The binder covered a largely helical surface of a ComN-like post-transcriptional regulator from Bacillaceae, where exposed hydrophobic side chains lay among polar groups. In this document, structures and effects on binding were all inferred by computation, and none was observed experimentally.

Target sequence: MTAHPYERWHSTLYPFLVSKMEELQLLGYPEATTAEVWSYLLHKKWKKPKEDVFLHQLVQDVMSVSVSGYMTFLTVEAYKAPAFDLKGLT

Starting design, an 87-residue minibinder: MRFFAADRPEAVRQFAEALAYFSDEVDQEVLDLVVLFFAHFLEYASRSGMSPGEAERAALEKFDEDEREAIEELMEAFDEAVERRRR

This is the structural model for those sequences.
């Protein structure tokens, strides 16, 4: 994965990512994680990042993540995700 | 600033709504200051033993005097906007 220009904002945006994750979990998706919300933003919503973005605009992007957009993204990702890079322990 | 008198998911939602409401009326740099302040506030509020008032004060300590004044002024406007919705 190439470093995304908005990676520098992860720590600042993290509380908002947690809030979105909790919202998704309350709406019936208990497996929702901040990592998946972040991945959705980086690969879908921020596919074409702007050079002079304001932080408050990024907050709005996080809060606008919809259940349907998130679930559609996860469905497509599952079809693409073959391996166990996370647990290469085995 | 009041903590928006709600649990965390609701407080974040109310903050984001107020942020959008003021996005065209307030300097972009001030809007970013308030985002940074609120992010610090949420972090501190998640710590055990810290009240919303303590979290607010701790978050404000991250900013200089001029920044604090701008943050406090905008957050009062946010609180007023949220209260209007409740009526």
């Amino acid at each position: 994965m190439t470093a995304h220009p908005y990676e520098r904002w992860h720590s600042t945006l993290y509380p908002f990512l947690v809030s979105k994750m909790e919202e998704l979990q309350l709406l019936g998706y208990p497996e929702a994680t901040t990592a998946e919300v972040w991945s959705y933003l980086l690969h879908k919503k921020w596919k074409k990042p702007k050079e002079d973005v304001f932080l408050h605009q990024l907050v709005q992007d996080v809060m606008s993540v919809s259940v349907s957009g998130y679930m559609t993204f996860l469905t497509v990702e599952a079809y693409k995700a073959p391996a166990f890079d996370l647990k290469g322990l085995t | 600033m009041r903590f928006f008198a709600a649990d965390r998911p609701e407080a974040v939602r109310q903050f984001a709504e107020a942020l959008a409401y003021f996005s065209d009326e307030v300097d972009q740099e001030v809007l970013d200051l308030v985002v940074l302040f609120f992010a610090h506030f949420l972090e501190y509020a998640s710590r055990s033993g810290m009240s919303p008032g303590e979290a607010e004060r701790a978050a404000l300590e991250k900013f200089d005097e001029d920044e604090r004044e701008a943050i406090e002024e905008l957050m009062e406007a946010f609180d007023e906007a949220v209260e209007r919705r409740r009526r």

Binder helix 1 initially lay against target Phe16, Ser19, His56, Val59, Gln60 and Met63. Helix 2 shared part of this surface and also reached target Thr12, Pro15, Phe54 and Leu55. Each mutant carried replacements in the binder and was compared with the reference, the best design up to that point.

## A20Y+L31F

Carrying A20Y+L31F, the binder was predicted to bind worse than the reference. Tyr20 in helix 1 only grazed target Gln60, as alanine had, and Phe31 in helix 2 rested on target His56, as leucine had. The rings added bulk without finding new partners, but the contacts did not show which was responsible.

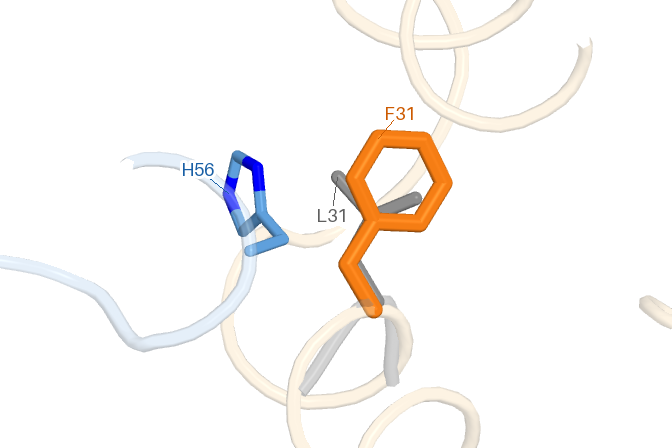
L31F is shown beside target His56, with the old side chain in gray, the new one in orange and the target in blue. These views use one predicted model apiece and draw its polar contacts as dashes; the text follows the consensus of the predictions, so the two can differ.

## Q14E+Q28N

For Q14E+Q28N, the prediction was stronger binding, and this mutant became the reference. Position 14 in helix 1 had no stable target contact in either form. In helix 2, Asn28 kept the glutamine's packing on target Phe54 and hydrogen bond to target His56. The shorter amide may have done this with less loss of flexibility, although its effect was not isolated.

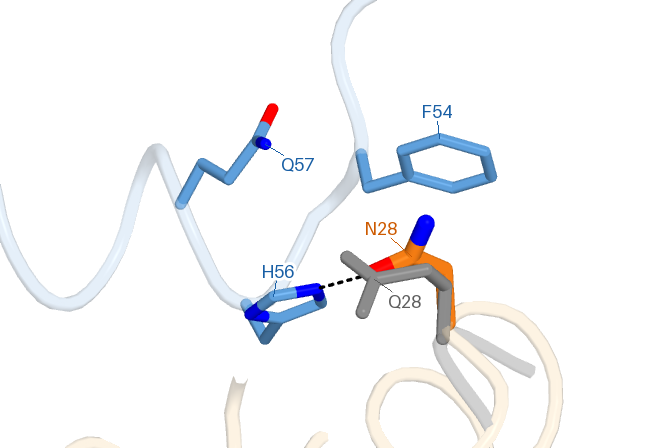
Q28N is shown with target Phe54, His56 and Gln57.

## E29T+D32N

E29T+D32N probably loosened binding, according to the prediction. In helix 2, Thr29 gave up a glancing contact with target Phe54. Binder Asp32 had hydrogen-bonded to the backbone of target Leu55 and His56, whereas Asn32 kept its packing but bonded only to Leu55. A carboxylate accepts backbone hydrogen bonds through both oxygens, so the neutral amide was a plausible cause. Binder Val12 also lost target Met63.

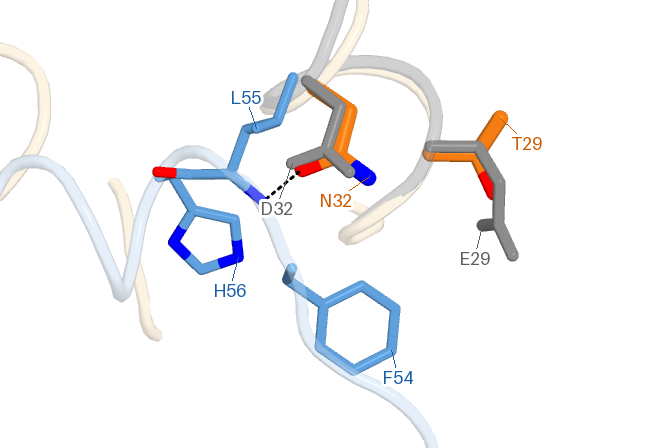
D32N and E29T are shown with target Phe54, Leu55 and His56.

## F15W+L31F

According to the structural model, F15W+L31F greatly decreased binding. Trp15 in helix 1 still met target Phe16, and Phe31 still met target His56. Elsewhere, binder Leu19 lost target His56, Ala39 moved from target Thr12 to Phe16, and Pro9 and Val35 gained packing on target Glu22 and Phe16, respectively. The larger rings may have shifted the helices out of their preferred fit.

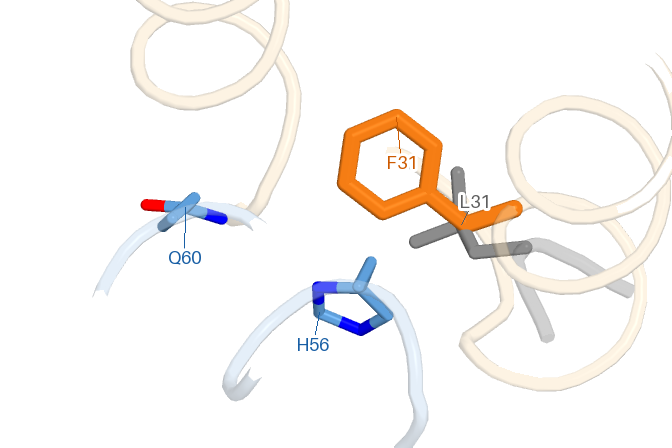
L31F is shown with target His56 and Gln60.

## P9R

Against the target, the P9R form was predicted to outperform the reference, which it replaced. Pro9, early in binder helix 1, had only brushed target Ser19 and Glu22. Arginine packed against both and reached target Leu26, while binder Asn28 gained packing on target His56. The long side chain apparently extended the interface, and its positive charge may have suited the acidic Glu22.

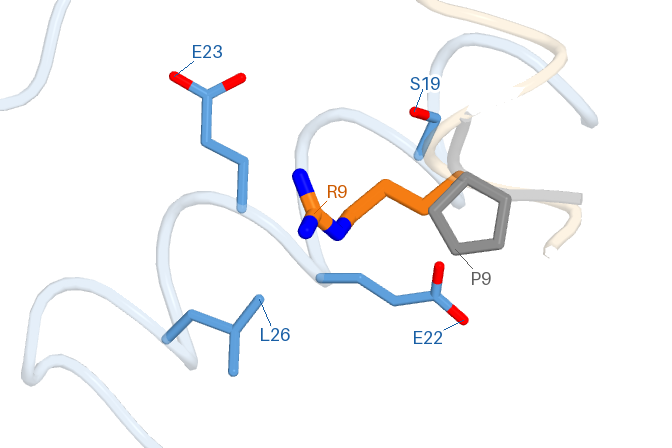
P9R is shown with target Ser19, Glu22, Glu23 and Leu26.

## L19N+F38M

Carrying L19N+F38M, the binder was expected to bind more weakly than the reference. Binder Leu19 had packed on target His56 and Val59, and asparagine traded this for a hydrogen bond to the His56 backbone. Met38 in helix 2 retained the contact with target Phe16, while binder Arg9 lost target Ser19. The new bond may not have repaid the loss of nonpolar and aromatic surface.

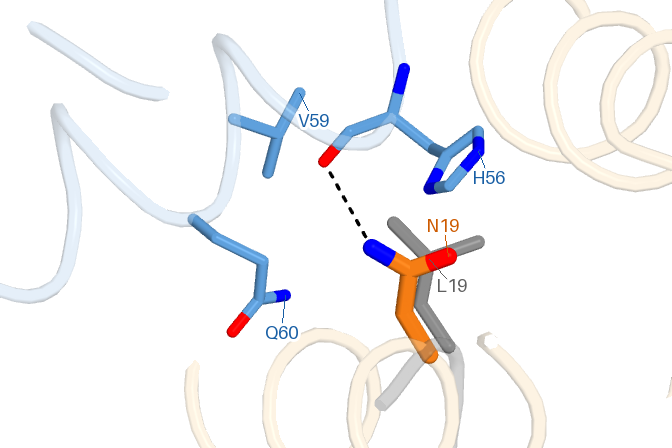
L19N is shown with target His56, Val59 and Gln60.

## E25R+S46E

For E25R+S46E, computed binding was essentially flat, and the reference was retained. Neither position, in helices 1 and 2 respectively, engaged the target consistently before or after, which may explain the tolerance of altered charge. Binder Arg9 lost its packing on target Ser19 without evident cost.

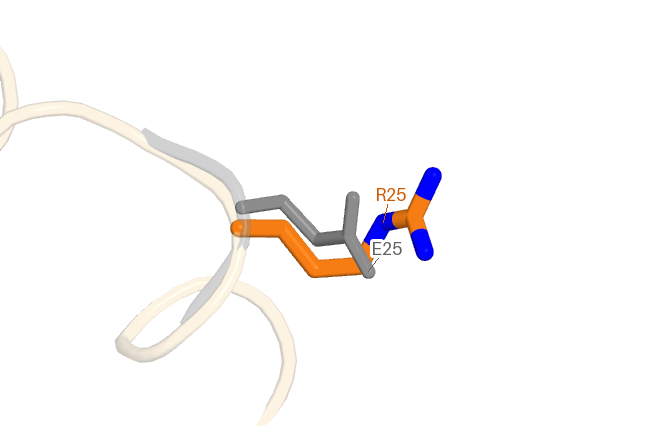
E25R is shown, with no target residue close enough to be drawn.

## D32E+A39G

D32E+A39G probably left the binder far less tightly bound, by the model's estimate. Glu32 kept its packing on target Leu55 but lost Phe54 and both backbone hydrogen bonds, suggesting that the longer side chain misplaced the carboxylate. Gly39, further along helix 2, lost alanine's contact with target Thr12 and only skimmed Pro15. Glycine may also have destabilized the helix. Binder Arg9 came away from target Ser19 and Glu22.

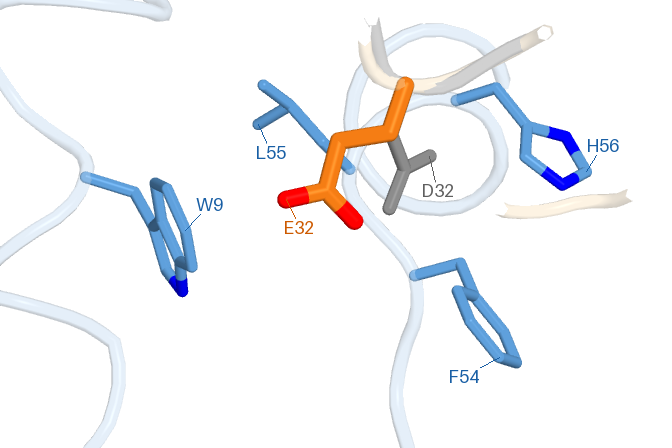
D32E is shown with target Trp9, Phe54, Leu55 and His56.

## L19T+L31T

In the structural model, L19T+L31T reduced binding. Both threonines still contacted target His56, as the leucines had, but binder Thr19 and Val35 both lost target Val59. The shorter, more polar side chains probably covered this patch less completely.

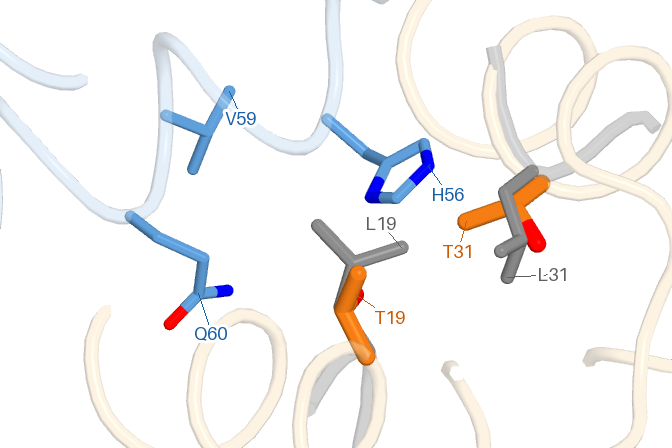
L19T and L31T are shown with target His56, Val59 and Gln60.

## A20G+F38L

The A20G+F38L form was predicted to perform worse than the reference. Gly20 remained marginal to target Gln60, and Leu38 took over phenylalanine's contact with target Phe16. The unchanged partners left the decline unexplained, though lost aromatic packing or a more flexible helix 1 could have contributed.

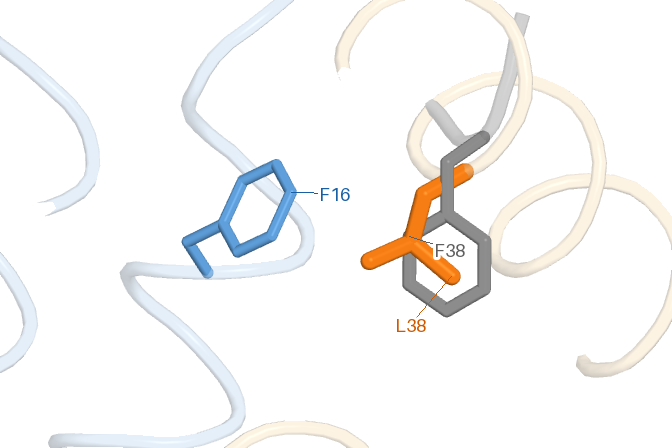
F38L is shown with target Phe16.

## V35I

With V35I, the binder had lower predicted affinity than the reference. Like valine, Ile35 in helix 2 packed among target Phe16, Leu55, His56 and Val59, but binder Arg9 lost target Ser19 and Glu22. The extra carbon may have overfilled this central site and displaced the binder.

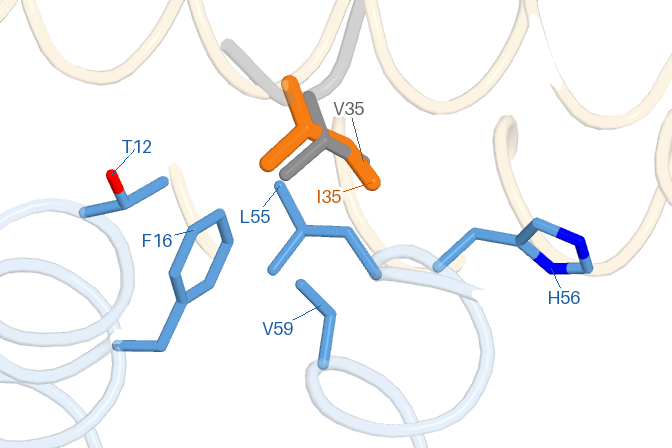
V35I is shown with target Thr12, Phe16, Leu55, His56 and Val59.

## L36R+A39V

For L36R+A39V, the prediction was little change in binding, and the reference stood. Binder Leu36 had packed on target Thr12 and Leu55, whereas arginine only grazed Leu55. Val39 exchanged alanine's packing on target Thr12 for light contacts with Thr12, Pro15 and Phe16. This part of helix 2 appeared tolerant, unless the replacements offset each other.

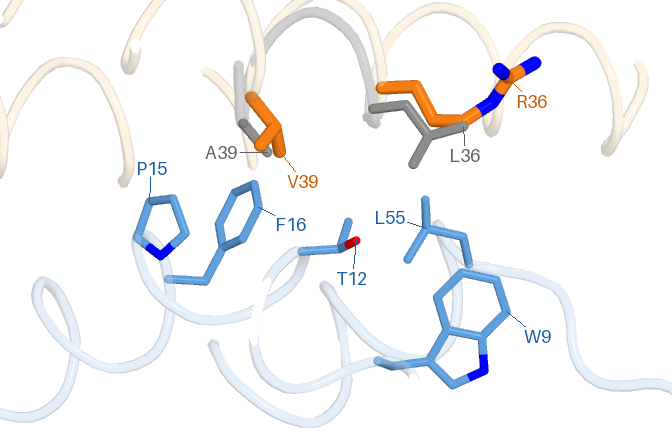
A39V and L36R are shown with target Trp9, Thr12, Pro15, Phe16 and Leu55.

## H40K+E80R

H40K+E80R probably tightened binding, as computed, and this mutant became the reference. Neither position 40 in helix 2 nor position 80 in helix 4 made lasting contact with the target before or after. The contacts therefore did not explain the gain, which might have reflected added positive charge or effects on the binder's fold.

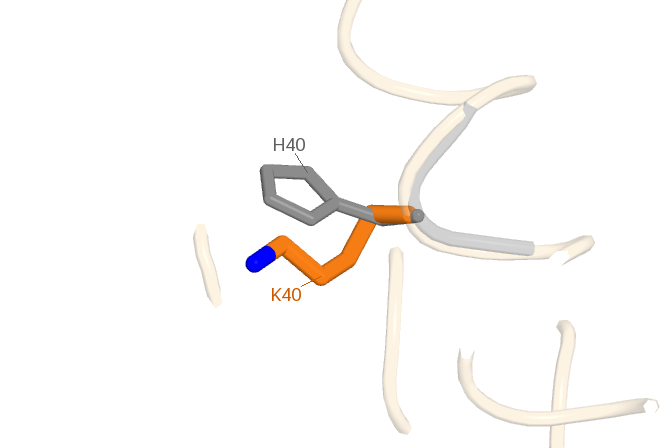
H40K is shown, with no target residue near enough to appear.

## G53E

According to the structural model, G53E left binding largely unaffected, and it was not carried forward. Neither glycine nor glutamate at this helix 3 position held a contact with the target, consistent with a site outside the interface.

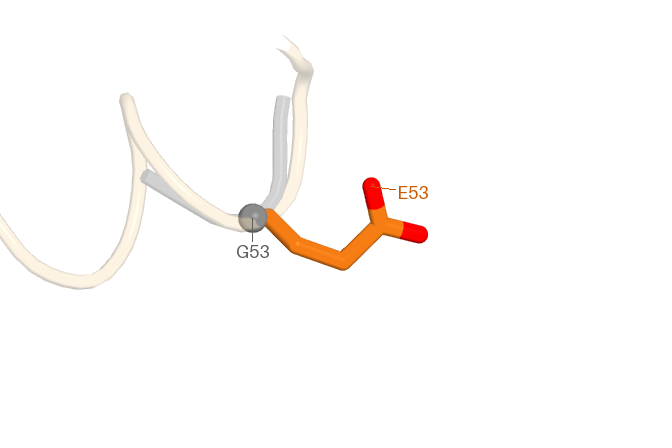
G53E is shown, with no target residue within drawing range.

## R8V

Against the target, the R8V form was expected to fall short of the reference. Arg8 in binder helix 1 had formed a salt bridge with target Glu22, whereas the short, uncharged valine made no stable contact. Loss of that charge pair was the likely cause.

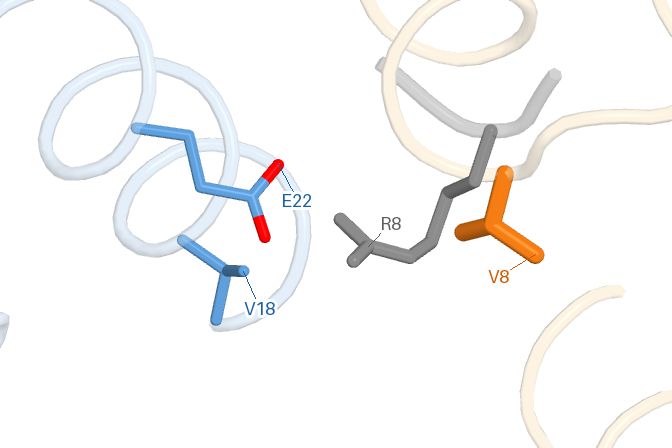
R8V is shown with target Val18 and Glu22.

## R13L+V35T

Carrying R13L+V35T, the binder was predicted to bind less well than the reference. Leu13 in helix 1 only brushed target Met63, as arginine had. Thr35 kept valine's contacts with target Leu55, His56 and Val59, while binder Arg9 lost target Ser19. Although close to valine in shape, threonine brought a hydroxyl into largely nonpolar surroundings, a possible cost that was not isolated.

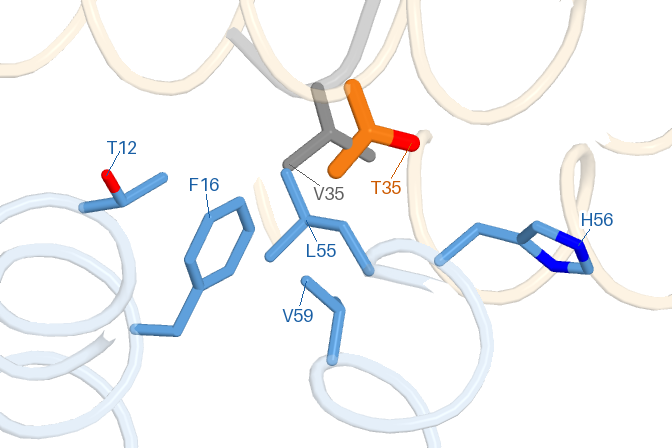
V35T is shown with target Thr12, Phe16, Leu55, His56 and Val59.

## R8M

For R8M, predicted binding was down. Methionine lost the salt bridge to target Glu22 without forming another stable contact, and binder Arg9 lost target Leu26. Since a long neutral side chain fell short as valine had, position 8 appeared to need charge rather than length alone.

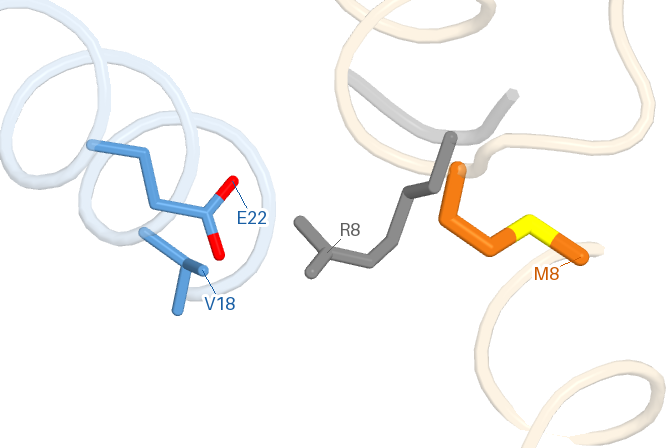
R8M is shown with target Val18 and Glu22.

## Final design and target preferences

The best design combined P9R+Q14E+Q28N+H40K+E80R. It had a confidently modelled interface and was predicted to bind far better than the starting design.

Final sequence: MRFFAADRREAVREFAEALAYFSDEVDNEVLDLVVLFFAKFLEYASRSGMSPGEAERAALEKFDEDEREAIEELMEAFDRAVERRRR

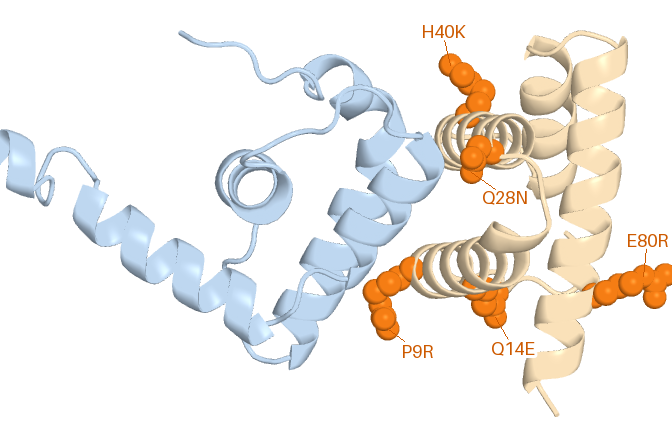
The final complex is shown with the target in pale blue, the binder in pale orange and side chains differing from the start as orange spheres.

The predictions favored closely fitted hydrophobic side chains at the center of the site. Binder Leu19, Leu31 and Val35 together covered target Leu55, His56 and Val59, while binder Val12, Phe15 and Phe38 surrounded target Phe16. Binder Ala16 met target Gln60 and Met63, and Leu42 met target Pro15, although binder positions 12, 16 and 42 were never varied.

At the edges, the predictions favored aspartate at binder position 32 for the backbone of target Leu55 and His56, and a short amide at 28 for target Phe54 and His56. They also favored arginine at 8 to pair with target Glu22, and at 9 to reach target Ser19, Glu22 and Leu26.

The changes to avoid, on these predictions, were neutral residues at binder position 8 and extra bulk at 35. Paired replacements also argued, less conclusively, against larger rings at 15 and 31, polar residues at 19, 31 and 35, loss of the ring at 38, glycine at 20 or 39, and any change in the length or charge of Asp32.